The target is a CoA-binding domain-containing protein.

Target sequence: MTAYDQDAVIEQILAGGIGDTWALVGLSDNPERAAYRVAAKLQRIGKRVVPVHPKAETVHGERGYASLAEIPFPVHVVDVFVNSELAGGIADQAVAIGAKAVWFQLEVIDQAAFERTCEAGLLMVMDRSPGREIPRLGLG

Starting nanobody, numbered sequentially along the chain: QLQLVESGGGLVQAGGSMRLSCAASGSITKYIYGWHRQAPGKQRELVAAISDRGTNYDDSVKGRFTISRDNTKNTVYLQMNSLKVEDTAVYYCARASTGGYPGLYWGQGTQVTVSS

Modelled complex:
Amino acid sequence: MTAYDQDAVIEQILAGGIGDTWALVGLSDNPERAAYRVAAKLQRIGKRVVPVHPKAETVHGERGYASLAEIPFPVHVVDVFVNSELAGGIADQAVAIGAKAVWFQLEVIDQAAFERTCEAGLLMVMDRSPGREIPRLGLG
Amino acid sequence: QLQLVESGGGLVQAGGSMRLSCAASGSITKYIYGWHRQAPGKQRELVAAISDRGTNYDDSVKGRFTISRDNTKNTVYLQMNSLKVEDTAVYYCARASTGGYPGLYWGQGTQVTVSS
């Protein structure tokens, strides 16, 4: 924690060329949810948003999938909107499918998962939102 | 308790071939299995992954490596062809659950060394 610079990692993920395909876990076709609004912001800065939710709905014109394992192309960032009790399992799946980064949204906190995800070589962000970071970095 | 045992590594000349095996102590269906590698001084990275839904490969190995599995032997394979010196690494088998439970498991790794 004390040596980890999340601001630098966030910039690397958003603007550092690790790839633009984001799987948003917990994204459904519900405009009242944060995931729906964050997805639109990511699309506006050129990211490909892949909805991941049991309903597998199309969201913002993107075909959804019921799980990370069902996505038939590489995913670079796994962005987690589900509650903290489920986040660790999603991070483990992100490692297994070869993502470059895992991003836990505001109030999604699992320190043990954070640590093992970093040990597996992935970039990690916890308790932050692209919706706040994009304006902060002047990206959109 | 799940155990993942890698085998098949060793020394091989550039241009050669090698097959890695990952023997699981239980059924391998309904899970994500991956081969990852770690070269000296580098971060661990995915090489290939397989699930009931298909396969996925890192761009650096596409066309040269093939991941497969034998569900009757509970074994996941990595066939590596046209090996290059930059493929030198420790190769790890990993499993993740597709459910909501945490469940990332690693094998102990097997060394692959590609000499020129």

Every structure and effect on binding described here is a computed prediction, not a measurement.

## Step 1: Three CDR3 positions

In the binder's CDR3, S97 makes a backbone hydrogen bond to target Q93, G100 grazes target L86, and L104 rests against target D92 and V95. Is binding tighter or looser after S97->I/G100->A/L104->I?

Much looser, by prediction. The variant has no reliable placement on the target, and no single mutation can be blamed. The starting sequence remains the working design.

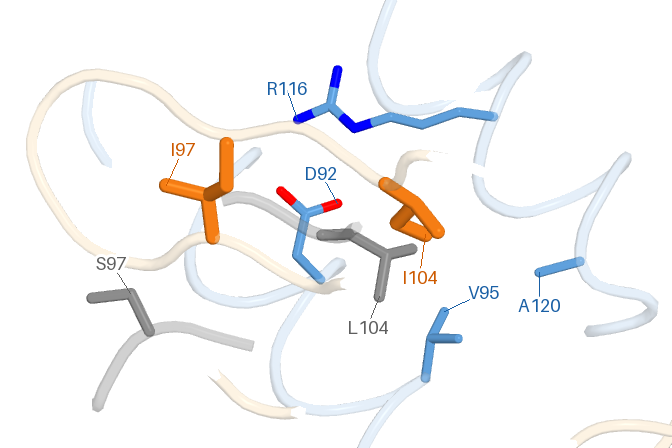
L104->I and S97->I are shown near target D92, V95, R116 and A120, with old side chains gray, new ones orange and target residues blue. In every panel, a dashed line is a polar contact in that particular model; the discussion ignores those that don't recur across predictions.

## Step 2: Arginine in CDR1

Binder I32 nestles among target A69, Q93, A96 and I97. Is I32->R a good idea or a bad one for binding?

A bad one: predicted binding drops sharply, and no convincing complex emerges. This mostly nonpolar patch probably cannot accommodate a long, charged side chain.

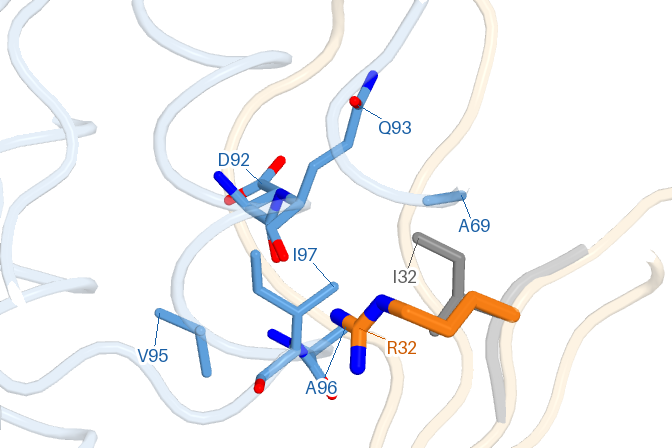
I32->R is overlaid on the working design's pose beside target A69, Q93, A96 and I97.

## Step 3: Tyrosine in CDR3

The backbone of binder G99 hydrogen-bonds to target Q93. Does G99->Y weaken or strengthen the association?

It greatly weakens the modelled association, leaving the binder's position uncertain. The loop may need glycine's backbone freedom to present that bond.

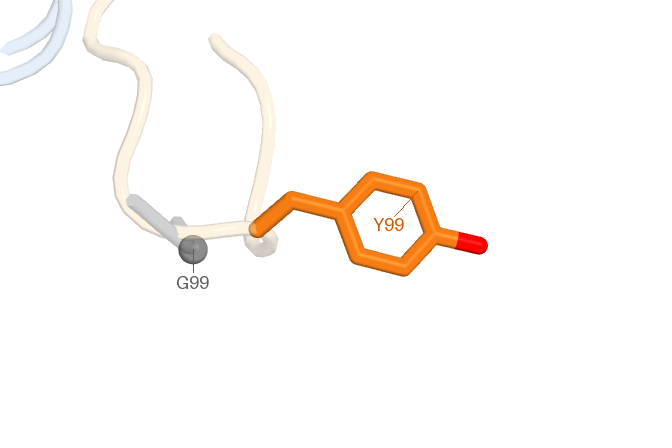
G99->Y is overlaid on the working design's pose, with no target residue close enough to draw.

## Step 4: Isoleucine at 98

Binder T98, in CDR3, only brushes target Q93. Should you expect T98->I to leave binding intact, or change it?

The prediction changes much for the worse, with no dependable pose. The old residue's faint contact does not explain so large a loss.

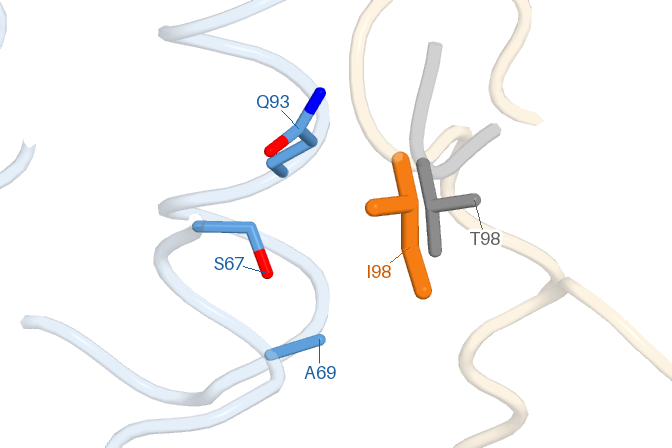
T98->I is superimposed on the working design's pose near target S67, A69 and Q93.

## Step 5: Serine in CDR2

Binder N56 hydrogen-bonds to the backbone of target I97. Would you class binding after N56->S as increased, decreased or unchanged?

Predicted binding is greatly decreased, and the binder cannot be placed with confidence. Serine may be too short to make the same bond. The working design is still the starting sequence.

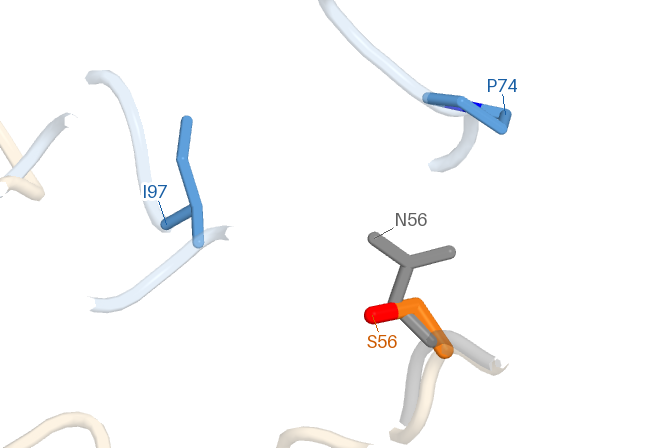
N56->S is laid onto the working design's pose beside target P74 and I97.

## Step 6: Leucine at 100

Binder G100, in CDR3, scarcely reaches target L86. What would you expect from G100->L?

Expect stronger binding, probably. The leucine lies against target L86, and binder P102 gains a contact with target G89. A side chain here plausibly covers helix surface that glycine leaves open. The working design takes up G100->L.

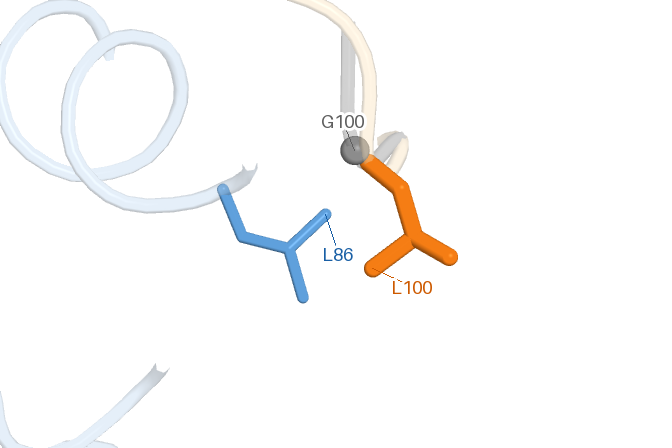
G100->L is shown with target L86.

## Step 7: Serine at 101

Next along CDR3, Y101 skims target G89. Does Y101->S make binding tighter or looser?

Tighter, as modelled. Serine also just skims target G89, and binder P102 loses its contact there, so the contacts do not account for the gain. Y101->S joins the working design.

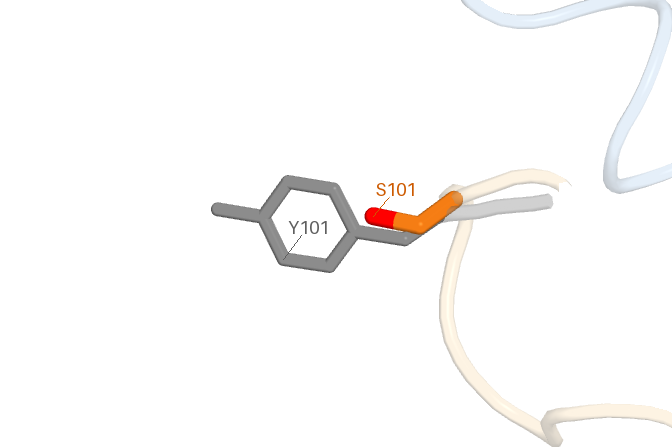
Y101->S is shown with no target residue near enough to draw.

## Step 8: Asparagine at 100

Binder L100 now touches target L86 and I90. Is L100->N good or bad for binding?

Neither, really: predicted binding holds about steady. Asparagine keeps the contact with target L86 but not I90, suggesting that reaching L86 matters more than being hydrophobic. The working design keeps leucine.

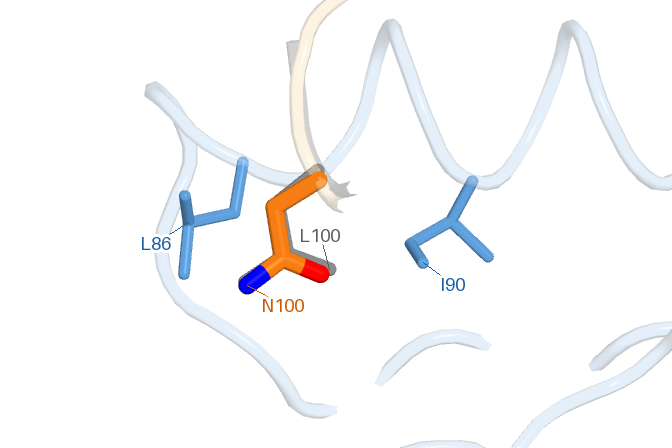
L100->N is shown beside target L86 and I90.

## Step 9: Position 98 again

In the working design, T98 now makes a backbone hydrogen bond to target Q93. Does T98->I weaken or strengthen the association in this setting?

It does neither appreciably in the prediction. Isoleucine retains the bond and adds a contact with target A69. The contrast with step 4 suggests that the mutations at binder positions 100 and 101 make the loop more tolerant. T98 stays.

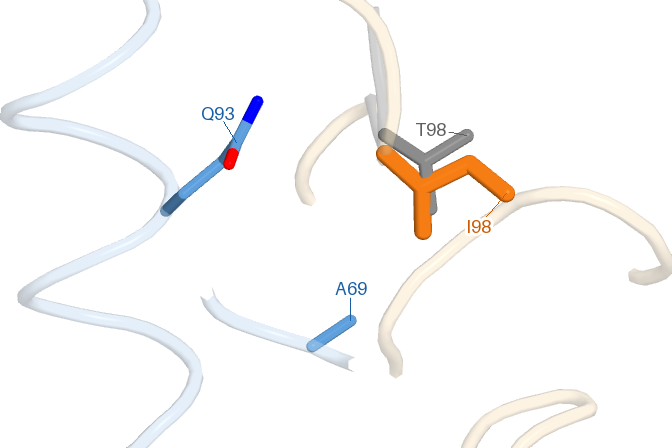
T98->I appears with target A69 and Q93.

## Step 10: Lysine in CDR2

Binder R53 leans on target A69 and E70, forming a salt bridge with the latter. Should R53->K leave binding intact, or change it?

It leaves computed binding essentially intact. Lysine touches both residues without forming the bridge, which therefore seems to contribute little. R53 is retained.

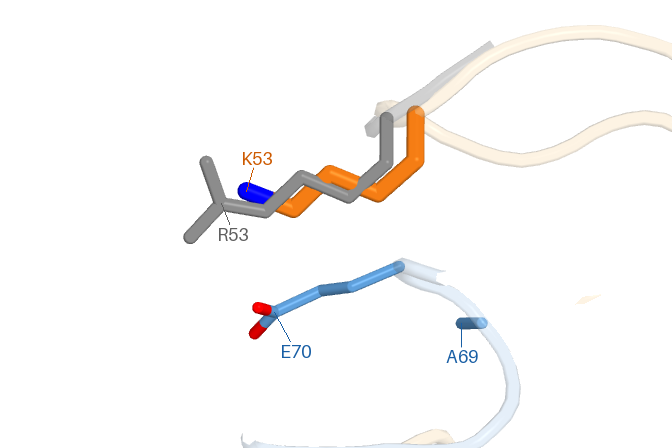
R53->K is shown next to target A69 and E70.

## Step 11: Glycine in CDR2

R53->G removes the binder side chain that touches target A69 and pairs with E70. Is binding increased, decreased or unchanged?

About unchanged, by prediction. Glycine makes a hydrogen bond with target A69, backbone to backbone, while binder A49 comes against target I97. These contacts may compensate, or the arginine may simply be dispensable. The working design is unaltered.

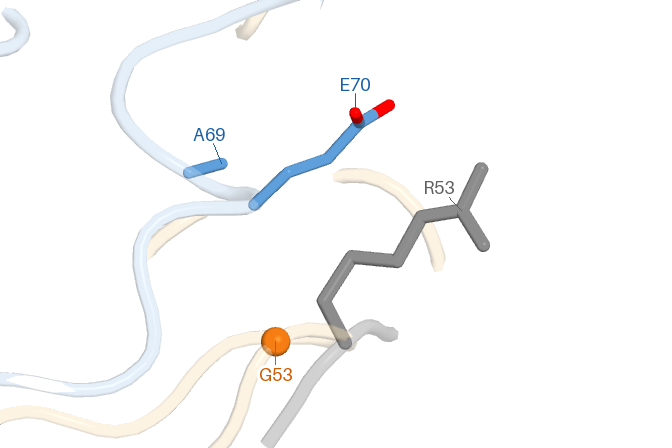
R53->G is shown with target A69 and E70.

## Step 12: One mutation in each CDR

Binder I32 contacts target A69, Q93, A96 and I97, binder D58 forms a salt bridge with target K100, and binder L100 meets target L86 and I90. What would you expect from I32->V/D58->N/L100->D?

Expect much weaker binding. Valine reaches only target A96, asparagine has no stable partner, and aspartate keeps only target L86. Binder A96 gains a contact with target Q93, but binder Q43 and R53 lose target G121 and A69, respectively. A poorly filled patch, a lost salt bridge and a charge beside leucine could each contribute. The set is discarded.

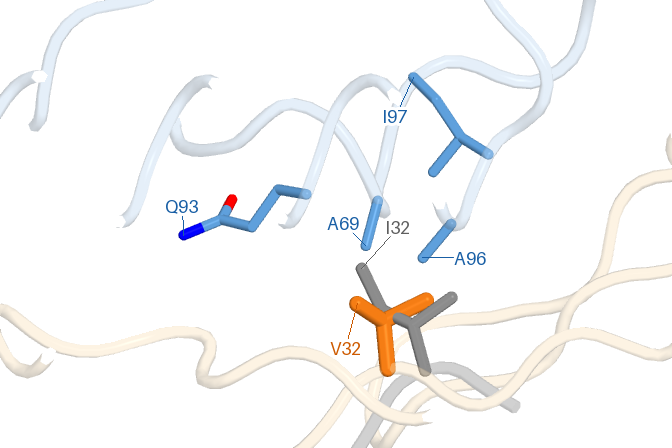
I32->V is shown among target A69, Q93, A96 and I97.

## Step 13: Aspartate in CDR3

Binder S97 has a backbone hydrogen bond to target Q93. Is binding tighter or looser after S97->D?

Neither, really, as modelled. The bond persists, probably because it does not depend on serine's side chain. The working design keeps S97.

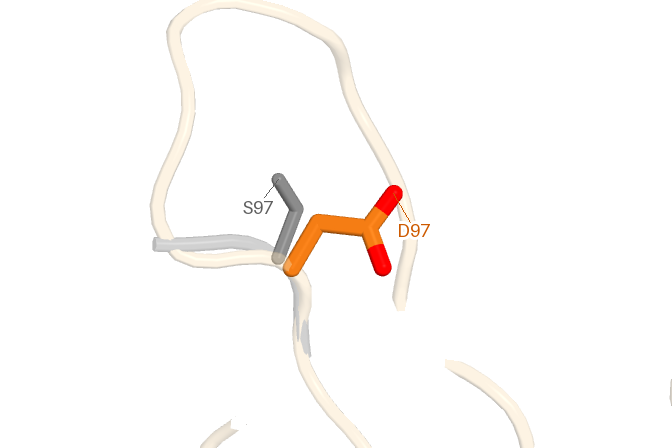
S97->D appears with no target residue within drawing range.

## Step 14: Lysine in CDR3

Binder L104 covers target D92 and V95 and makes a backbone hydrogen bond to that aspartate. Is L104->K a good idea or a bad one?

A bad one: computed binding falls steeply, with no trustworthy pose. Although lysine could in principle pair with target D92, leucine's nonpolar fit against V95 likely matters more. L104 stays.

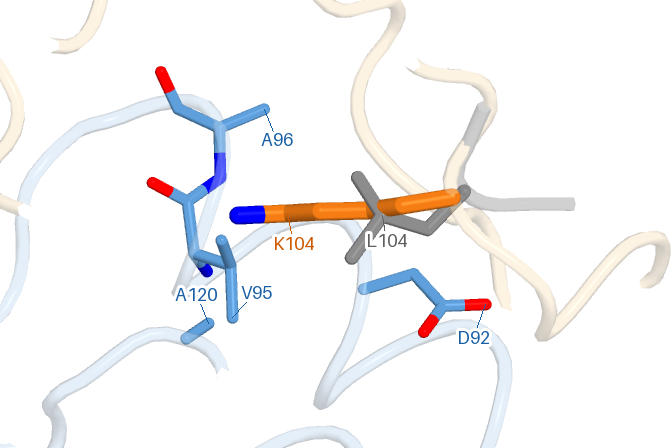
L104->K is overlaid on the working design's pose near target D92, V95, A96 and A120.

## Step 15: Two aromatics and a glycine

Binder I32 occupies the patch of target A69, Q93, A96 and I97. Binder R53 touches target A69 and bridges to E70, while the binder's own A96, in CDR3, meets target D92. Does I32->F/R53->Y/A96->G weaken or strengthen the association?

It severely weakens the predicted association, and no clear binding arrangement is found. Phenylalanine may overcrowd the patch, but its effect cannot be separated from the other two. None is kept.

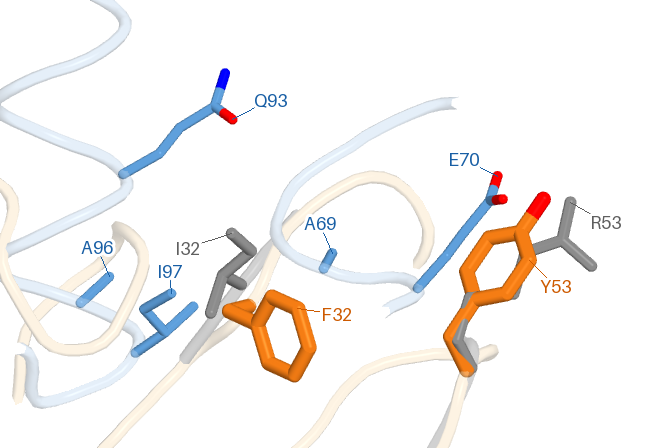
R53->Y and I32->F are laid onto the working design's pose with target A69, E70, Q93, A96 and I97.

## Step 16: Positions 49, 98 and 102

In CDR2, binder A49 lightly touches target A96 and I97. In CDR3, T98 has its backbone bond to target Q93, and P102 grazes target G88, G89, D92 and R116. Should you expect A49->F/T98->E/P102->S to leave binding intact, or change it?

It changes predicted binding much for the better. Phenylalanine presses against target A69 and I97, glutamate preserves the backbone bond, and serine settles on target G88. Binder H36, Q43 and R53 lose contacts with target V95, G121 and A69, respectively. Fuller coverage of the nonpolar patch is a plausible reason, although no mutation is tested alone. All three enter the working design.

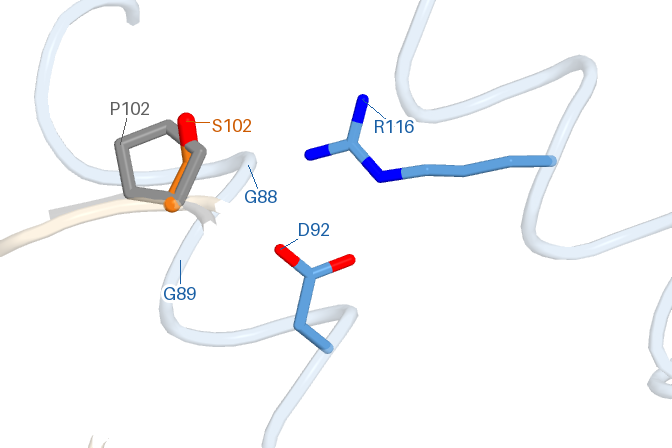
P102->S is shown near target G88, G89, D92 and R116.

## What this target wants

The best design carries A49->F/T98->E/G100->L/Y101->S/P102->S. It is predicted to bind far better than the starting nanobody, and its interface is modelled with confidence.

Final sequence: QLQLVESGGGLVQAGGSMRLSCAASGSITKYIYGWHRQAPGKQRELVAFISDRGTNYDDSVKGRFTISRDNTKNTVYLQMNSLKVEDTAVYYCARASEGLSSGLYWGQGTQVTVSS

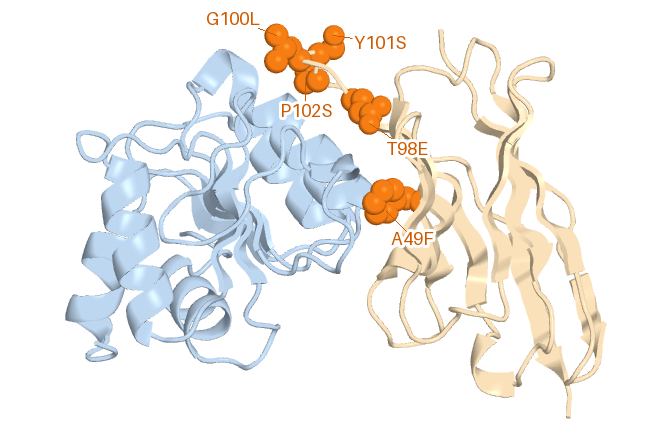
The whole final complex is shown with the target pale blue, the binder pale orange and side chains that differ from the start as orange spheres.

The predictions favor nonpolar side chains over target A69, V95, A96 and I97. Binder I32 and F49 share the patch around target A69 and I97, while binder L104 and framework W106 cover target V95. Framework H36 adds contact with target A96, and framework L46 with target I97 and G98.

The modelled polar contacts come largely through backbone hydrogen bonds, from binder positions 97 to 99 to target Q93 and from binder G103 to target D92. Binder positions 97 and 98 can carry acidic side chains, whereas glycine is favored over tyrosine at 99. Position 100 benefits from a side chain that reaches target L86, either leucine or asparagine, and serine is preferred to tyrosine at 101. The salt bridge from binder R53 to target E70 appears optional.

The predictions argue against long, positively charged side chains at binder positions 32 and 104. They also disfavor shortening binder N56 to serine, at least in the starting design. Resizing binder I32 looks risky too, though that evidence comes only from combined mutations.